# Nanobody replacements at a loop and strand surface of Gar1

A leucine in a loop of the target lies at the heart of this site, with several nanobody residues gathered around it. The target is Gar1, an H/ACA RNA-protein complex protein from a Candidatus Helarchaeota archaeon. All structures and binding outcomes here are computed predictions, not experimental measurements.

Target sequence: MRRINKVLHVSNQKHLIVRVAPNQINVLKIGQTVVTENLTKLGRIFDIFGPVNHPFVSIKLNPDIMGAENLVGEMIYSFEEKKSKKRKRNS

Starting nanobody: QVQLQESGGGLVQAGGSLRLSCAASAANFDDLLMGWYRQAPGKERAAAAAALDSDNYMAADSVKGRFTISRDNAKNTVYLQMNSLKPEDTAVYYCAALDLLSGNLKYWGQGTQVTVSS

Structure prediction before any mutation:
């Protein structure tokens, strides 16, 4: 799991906008799951954008997340999910 | 359903070490994000560490470098190795299981007390 940064603001489309360091670009990937410091699932990385020396990440929030503005200033983390392989639980 | 039972808490001197264990009863243990939370007196419950697997884990900044989470999926067990303990680590430690594939479902153990004396 990788520390991203504190949430900078929330877009009108319920995306979290976060400034990241240039050295994080290669390890952050679109589709990675995003959680709060208290491990509440928020959504997924939607886009990585902006200048190479001042990059940003957007996170598309799951529809069930309420009060998104309360997330401003919260530390968030990303990880690559191990895809739950249905063959392990196929019955 | 997921049932969790913590063990290994107790009294330890500052600078000491302690290892917590959490035994889980879960058919889908391998798919769960397993975590350790703690609640100090007068504070809110906060995550200390979490692991999806041996390569996907985190520790809170307050314990980074001192606490190590590991899991043994064959035994449905997660561990918290706590080194260089400080009095501020005194808390009830809770095991938690989060099913991130189905949403933000959390299952909690009953907690185990850790007390670090100066």
């Amino acid at each position: 799991m990788r520390r991203i940064n504190k949430v900078l603001h929330v877009s009108n489309q319920k995306h979290l906008i976060v400034r990241v360091a240039p050295n994080q670009i290669n390890v952050l990937k679109i589709g990675q799951t995003v959680v709060t410091e208290n491990l509440t699932k928020l959504g997924r990385i939607f886009d990585i954008f902006g200048p190479v020396n001042h990059p940003f990440v957007s996170i598309k929030l799951n529809p069930d997340i309420m009060g998104a503005e309360n997330l401003v200033g919260e530390m968030i983390y990303s990880f690559e999910e191990k895809k739950s392989k249905k063959r392990k639980r196929n019955s | 359903q997921v049932q969790l039972q913590e063990s290994g808490g107790g009294l330890v001197q500052a600078g000491g070490s302690l290892r917590l264990s959490c035994a889980a009863s879960a058919a889908n243990f391998d798919d769960l994000l397993m975590g350790w939370y703690r609640q100090a007196p007068g504070k809110e419950r906060a995550a200390a560490a979490a692991a999806l697997d041996s390569d996907n884990y985190m520790a809170a900044d307050s314990v980074k470098g001192r606490f190590t989470i590991s899991r043994d999926n064959a035994k449905n067990t997660v561990y918290l190795q706590m080194n260089s303990l400080k009095p501020e680590d005194t808390a009830v430690y809770y095991c938690a299981a989060l099913d991130l594939l189905s949403g933000n479902l959390k299952y909690w153990g009953q907690g185990t007390q850790v007390t670090v004396s100066s």

Numbering is sequential along each chain and follows no antibody scheme. In the starting model, that leucine, target Leu39, meets binder Tyr37, Ala47, Ala50 and Leu98. The binder's CDR2 and CDR3 loops also reach target Met1, Tyr77 and Phe79 and the charged Lys41, Glu81 and Lys82. Each variant makes replacements in the incumbent, the best nanobody so far, and is compared with it.

## 1. Positions 98 and 101

The first variant changes leucine 98 to proline and leucine 101 to valine in CDR3. Leu98 rests against target Leu39, while Leu101 has no lasting contact. Predicted affinity is far lower, and no reliable pose emerges. Proline may distort the loop beside target Leu39, though the two replacements are not separated.

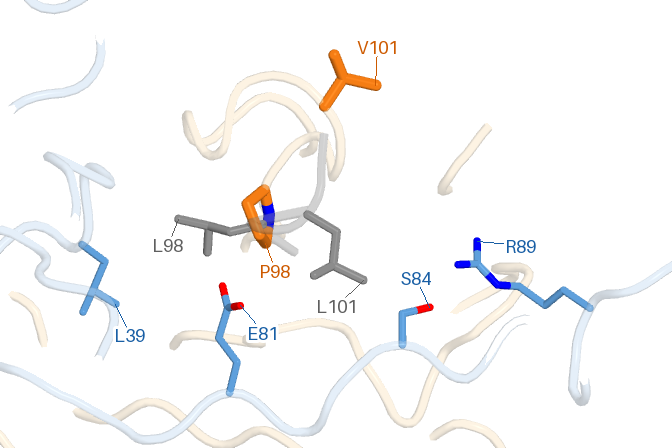
Leucine 98 to proline and leucine 101 to valine, overlaid on the earlier pose near target Leu39 and Ser84, with old side chains gray, new ones orange and target residues blue. These views use one predicted model apiece and draw its polar contacts as dashes; only those that persist from model to model count as bonds in the text.

## 2. Position 50

Alanine 50 to valine enlarges a CDR2 side chain that touches target Leu39. The variant ranks far lower and cannot be placed with confidence. The space beside the target leucine probably has no room for two more methyl groups.

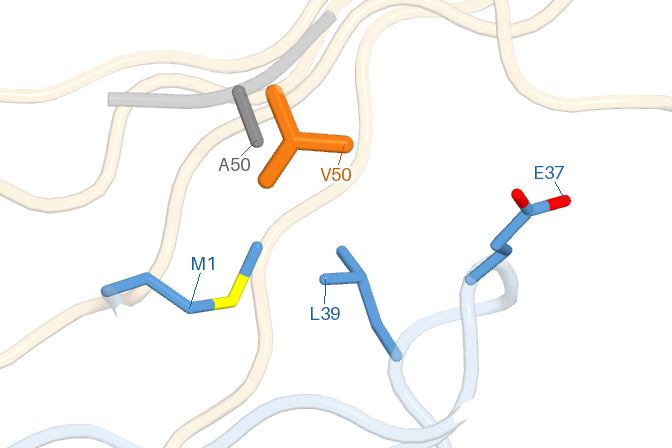
Alanine 50 to valine, with target Met1, Glu37 and Leu39.

## 3. Positions 53 and 104

Aspartate 53 to serine accompanies asparagine 104 to isoleucine. Asp53 forms a salt bridge with target Lys82; Asn104 lies against target Thr40 and Lys41 and hydrogen-bonds to the latter's backbone. The pair is predicted to weaken binding greatly, leaving the pose uncertain. Losing either polar interaction could be responsible.

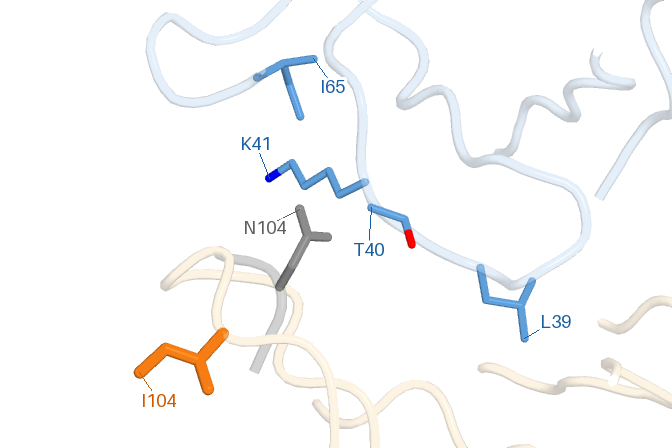
Asparagine 104 to isoleucine, overlaid on the earlier pose by target Thr40 and Lys41.

## 4. Positions 52 and 100

This variant changes leucine 52 to arginine and leucine 100 to glutamine. Both leucines touch target Phe79; Leu52 also meets target Glu81, and the Leu100 backbone hydrogen-bonds to target Lys41. The predicted effect is negative. No dependable complex forms, perhaps because polar side chains cover the phenylalanine ring less well.

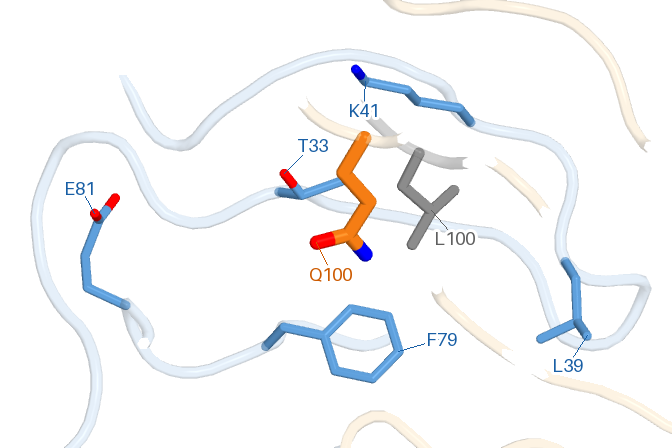
Leucine 100 to glutamine, with target Lys41, Phe79 and Glu81.

## 5. Positions 33 and 100

Leucine 33 to methionine alters a CDR1 residue that grazes target Met1, and leucine 100 to glutamate alters a neighbor of target Phe79. The variant is predicted to bind far worse. Its placement is unresolved. A carboxylate beside that ring, near target Glu81, is a plausible cause, although Met33 may contribute.

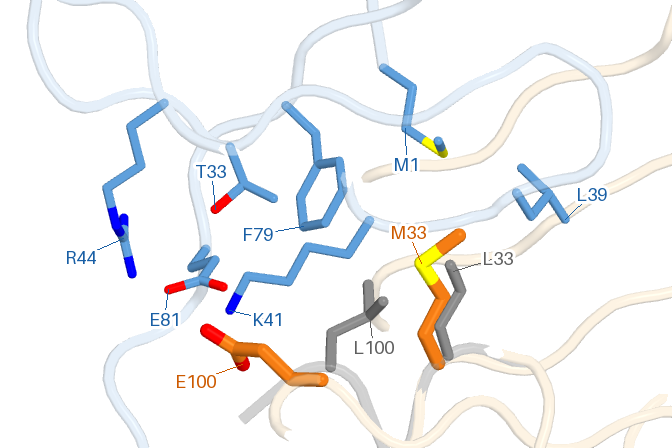
Leucine 100 to glutamate and leucine 33 to methionine, overlaid on the earlier pose near target Met1, Phe79 and Glu81.

## 6. Position 104

Asparagine 104 to leucine is a lone replacement at the contact with target Thr40 and Lys41. Predicted affinity is much lower, with no trustworthy pose. Leucine is similar in size but cannot hydrogen-bond through its side chain, suggesting that the amide matters. The same loss could account for variant 3.

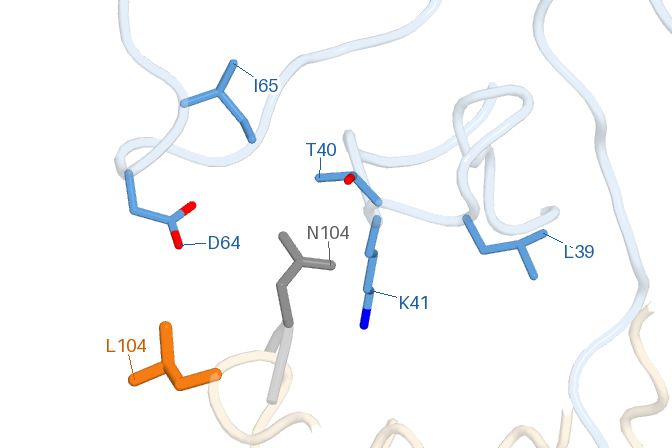
Asparagine 104 to leucine, overlaid on the earlier pose by target Thr40, Lys41 and Asp64.

## 7. Positions 56 and 58

In CDR2, asparagine 56 to glutamate joins methionine 58 to phenylalanine. Asn56 only brushes target Met1 and Glu80, whereas Met58 sits against target Met1 and Tyr77. The variant ranks far lower and finds no settled position. Repulsion between binder Glu56 and target Glu80 is possible, but this pair cannot assign the loss to either replacement.

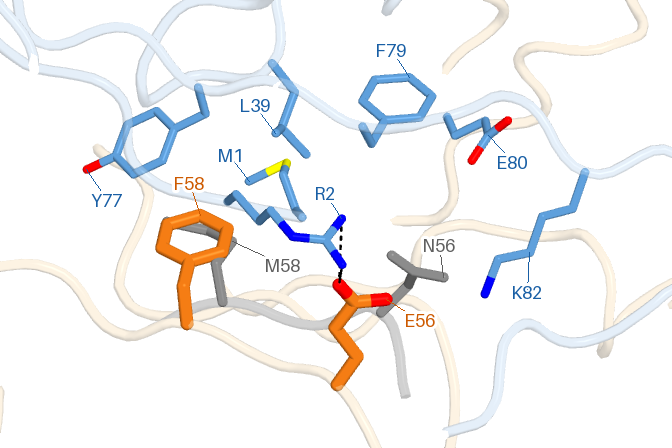
Methionine 58 to phenylalanine and asparagine 56 to glutamate, with target Met1, Tyr77 and Glu80.

## 8. Positions 52 and 102

Leucine 52 to tyrosine comes with serine 102 to arginine. Leu52 contacts target Phe79 and Glu81, and Ser102 has no consistent partner. The pair is predicted to strengthen binding, and the variant becomes the incumbent.

Tyr52 lies on target Phe79, while Arg102 also lacks a steady contact. Binder Leu33 now meets target Met1 and binder Met58 meets target Leu39, but binder Tyr37 stops packing against target Asn38. Contact between aromatic rings is the likelier source of the gain, though it is not isolated.

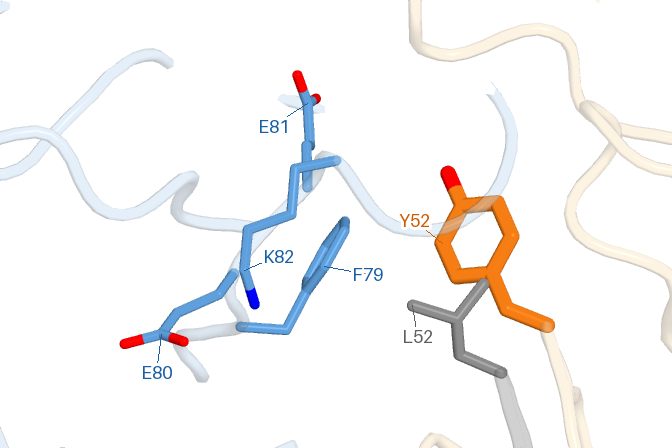
Leucine 52 to tyrosine, with target Phe79, Glu81 and Lys82.

## 9. Position 57

Tyrosine 57 to threonine shrinks a CDR2 residue that scarcely reaches target Met1. Predicted affinity is far higher, and Thr57 is carried forward.

The threonine's own contact is equally marginal, and the differences lie elsewhere. Binder Tyr52 gains a hydrogen bond to the backbone of target Lys82, and binder Ala50 and Leu100 gain packing against target Leu39 and Glu81, respectively. Binder Met58 and Leu98 lose contact with target Leu39, and binder Arg45 loses its backbone bond to target Asn38. The smaller residue may let CDR2 settle differently, but its own contacts do not explain the gain.

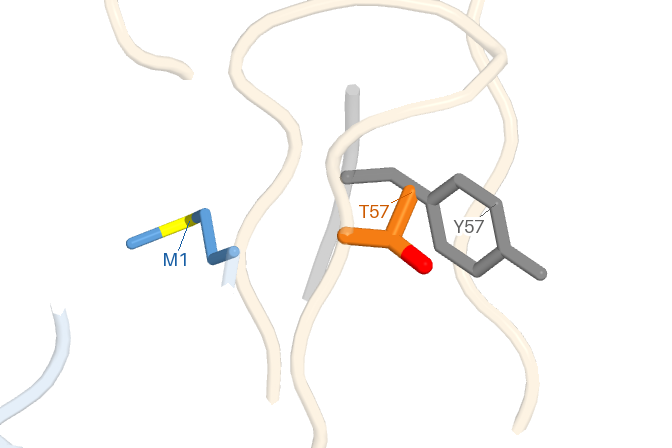
Tyrosine 57 to threonine, with target Met1.

## 10. Positions 56 and 57

Asparagine 56 to glutamine is paired with threonine 57 to phenylalanine. In the incumbent, Asn56 hydrogen-bonds to the backbone of target Met1, a residue Thr57 only skims. The variant ranks about the same and is not retained.

Gln56 touches target Phe79 and Glu80 and bonds to the latter's backbone. Phe57 makes a backbone-to-backbone hydrogen bond with target Met1, and binder Leu33 reaches target Phe79. The new interactions may simply offset what is given up.

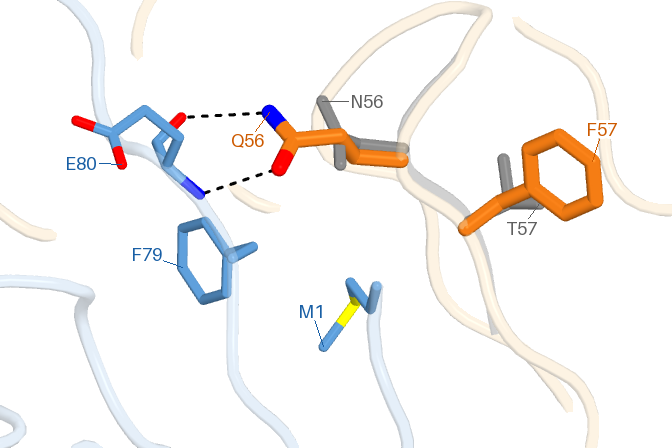
Asparagine 56 to glutamine and threonine 57 to phenylalanine, with target Met1, Phe79 and Glu80.

## 11. Positions 35 and 57

Here glycine 35 to tryptophan accompanies threonine 57 to phenylalanine. The old residues lightly touch target Leu39 and Met1, respectively. The predicted effect is strongly negative, and the complex is poorly defined. Since Phe57 is tolerated in variant 10, the likelier cause is Trp35 crowding the space for target Leu39.

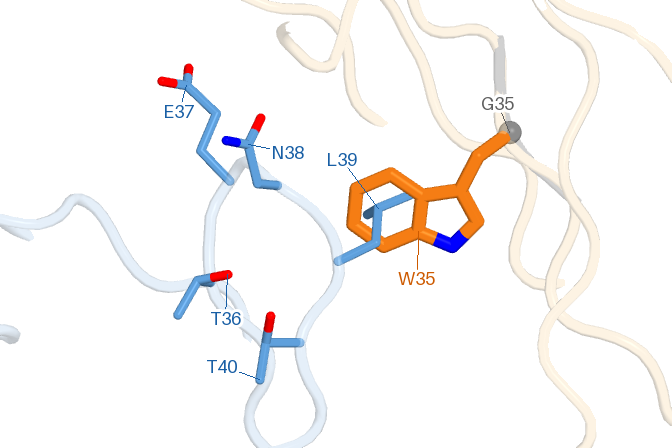
Glycine 35 to tryptophan, overlaid on the earlier pose by target Asn38, Leu39 and Thr40.

## 12. Positions 52 and 106

The replacements are tyrosine 52 to glutamate and lysine 106 to methionine. Tyr52 spans target Phe79, Glu81 and Lys82, bonding to the lysine's backbone; Lys106 touches target Leu39 and bonds to its backbone. The variant is predicted to bind far worse and has no convincing pose. Trading a ring for an acid near target Glu81 probably hurts, as may losing the Lys106 bond.

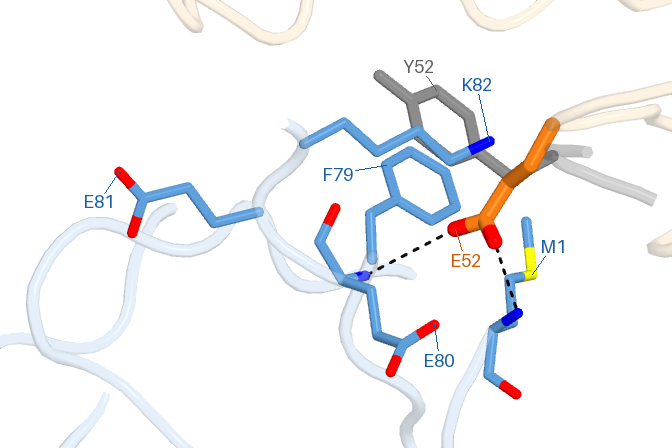
Tyrosine 52 to glutamate, with target Phe79, Glu81 and Lys82.

## 13. Position 31

Aspartate 31 to glutamate lengthens a CDR1 residue with no regular target contact. Predicted affinity is essentially unchanged, so the incumbent stays. Glu31 hydrogen-bonds to target Ser84, but such a peripheral bond probably offers little over bonding to water.

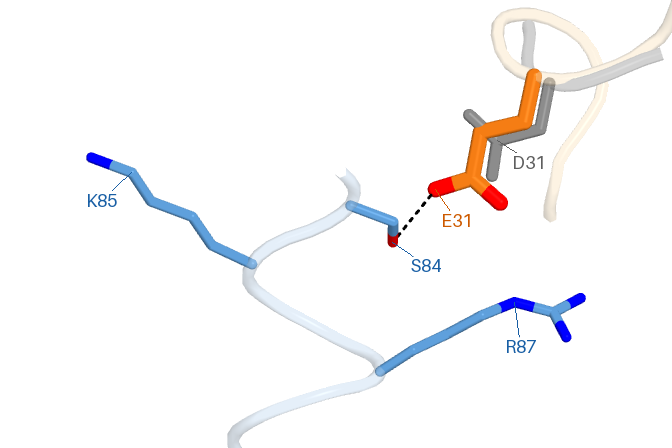
Aspartate 31 to glutamate, with target Ser84, Lys85 and Arg87.

## 14. Positions 35 and 56

Glycine 35 to phenylalanine is combined with asparagine 56 to methionine. Gly35 borders target Leu39, and Asn56 bonds to the backbone of target Met1. The variant ranks far lower, without a reliable placement. As in variant 11, a ring at position 35 probably obstructs the target leucine, though neither variant tests this alone.

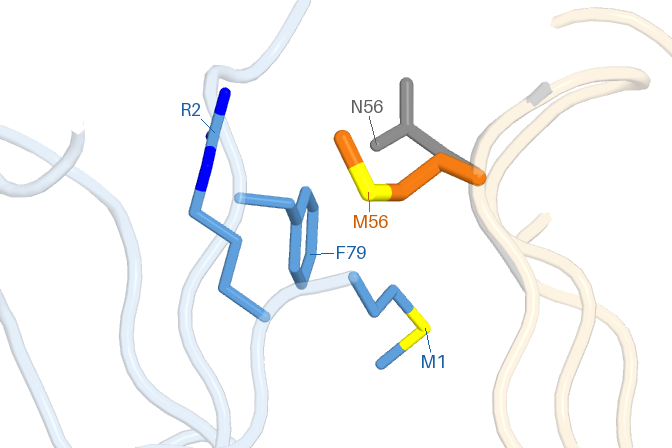
Asparagine 56 to methionine, overlaid on the earlier pose near target Met1, Arg2 and Phe79.

## 15. Positions 56 and 58

This variant changes asparagine 56 to valine and methionine 58 to phenylalanine. Asn56 bonds to the backbone of target Met1, and Met58 contacts target Met1 and Tyr77. It is predicted to bind better and becomes the incumbent.

Val56 nestles against target Met1 and Phe79, and Phe58 against target Glu37, Leu39 and Tyr77. The backbone of binder Asp30 gains a bond to target Lys82, while binder Lys106 loses its contacts with target Leu39. Fuller coverage of the nonpolar surface plausibly explains the gain. Phe58 also occurs in variant 7, which points to Glu56 as the problem there, although the backgrounds differ.

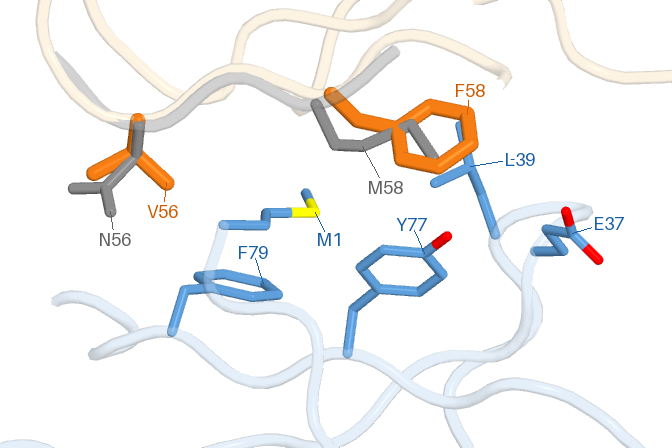
Methionine 58 to phenylalanine and asparagine 56 to valine, with target Met1, Leu39, Tyr77 and Phe79.

## 16. Position 57

Threonine 57 to tryptophan replaces a residue whose backbone now hydrogen-bonds to that of target Met1. Predicted affinity is lower. Trp57 keeps the bond, but binder Phe58 leaves target Leu39 for target Met1. The large indole may shift its neighbor; bulk is not always costly here, given Phe57 in variant 10.

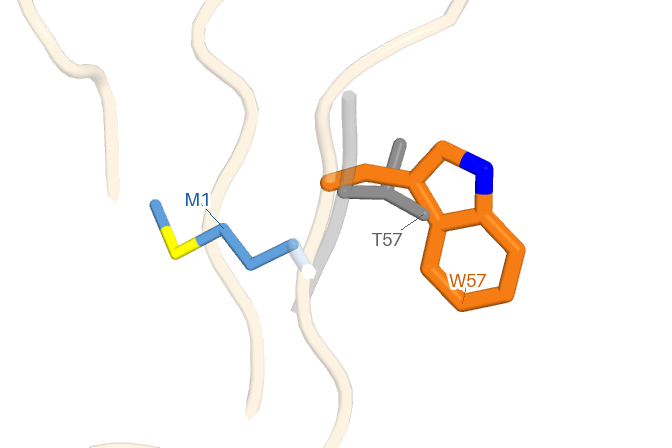
Threonine 57 to tryptophan, with target Met1.

## 17. Positions 56 and 101

Valine 56 to glutamine comes with leucine 101 to arginine. Val56 touches target Met1 and Phe79, and Leu101 now rests on target Ser84. The predicted effect is neutral, and the incumbent stands. Gln56 contacts target Phe79 and Glu80, with a bond to the latter's backbone that may compensate for lost packing. Arg101 merely grazes target Glu81 through Ser84.

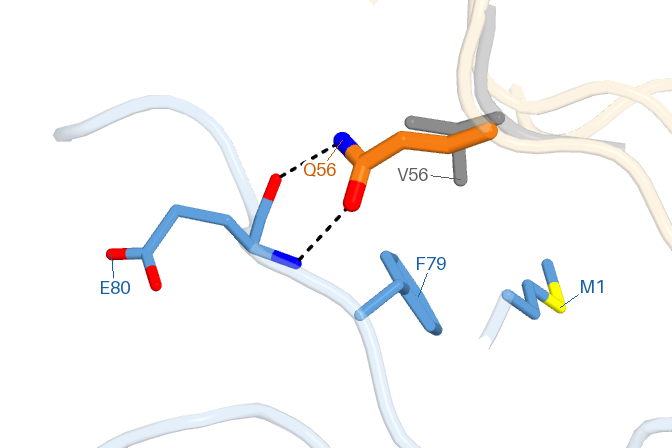
Valine 56 to glutamine, with target Met1, Phe79 and Glu80.

## 18. Positions 58 and 100

Phenylalanine 58 to tyrosine joins leucine 100 to arginine. Phe58 meets target Glu37, Leu39 and Tyr77; Leu100 lies against target Lys41, Phe79 and Glu81. The pair is predicted to weaken binding sharply, and no clear pose remains. Arginine beside target Lys41 may be unfavorable, or the added hydroxyl may not fit.

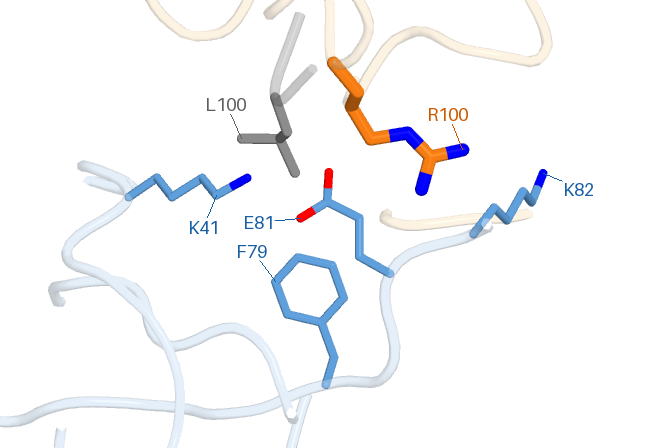
Leucine 100 to arginine, overlaid on the earlier pose by target Lys41, Phe79 and Glu81.

## 19. Position 58

Phenylalanine 58 to aspartate alone changes the contact with target Glu37, Leu39 and Tyr77. The variant ranks far lower, and its binding geometry is uncertain. Aspartate probably both forfeits nonpolar packing and repels target Glu37.

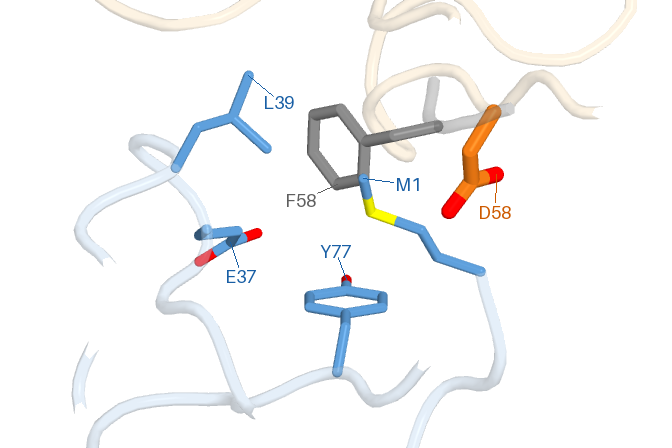
Phenylalanine 58 to aspartate, overlaid on the earlier pose by target Glu37, Leu39 and Tyr77.

## The final design and what the target favors

Variant 15 is the best overall: QVQLQESGGGLVQAGGSLRLSCAASAANFDDLLMGWYRQAPGKERAAAAAAYDSDVTFAADSVKGRFTISRDNAKNTVYLQMNSLKPEDTAVYYCAALDLLRGNLKYWGQGTQVTVSS

It carries Tyr52, Val56, Thr57, Phe58 and Arg102, ranks far higher than the starting nanobody, and has a confidently predicted interface.

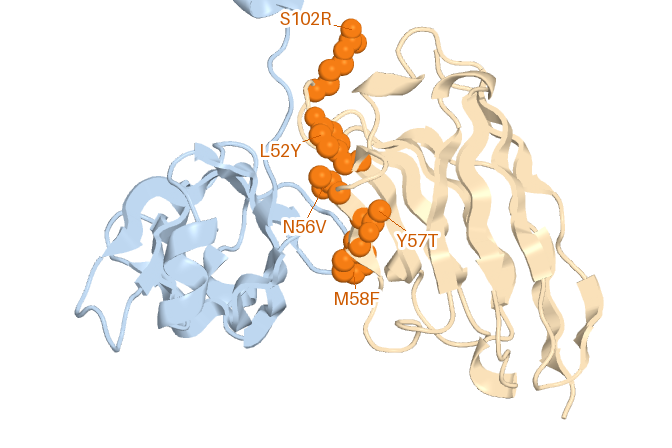
The final complex, with the target pale blue, the binder pale orange and side chains that differ from the start as orange spheres.

The predictions favor a close nonpolar enclosure for target Leu39, formed by binder Tyr37, Ala47, Ala50, Phe58 and Leu98. Position 50, and probably 35, should stay small. Around target Phe79, they favor an aromatic residue at binder position 52, leucine at 100 and valine at 56, where glutamine also appears tolerated. At 57, threonine is preferred to tyrosine or tryptophan.

The clearest polar preference is binder Asn104, which hydrogen-bonds to target Asp64 and the backbone of target Lys41 in the final model. Framework bonds to target Asn38 and the salt bridge from binder Asp61 to target Arg3 are present but untested. Binder positions 31, 101 and 102 appear more permissive.

The predictions argue against crowding target Leu39, making position 104 aliphatic, or putting an acid at 58. Charged replacements at 52, 56 and 100 also look unfavorable, although that evidence comes only from paired changes.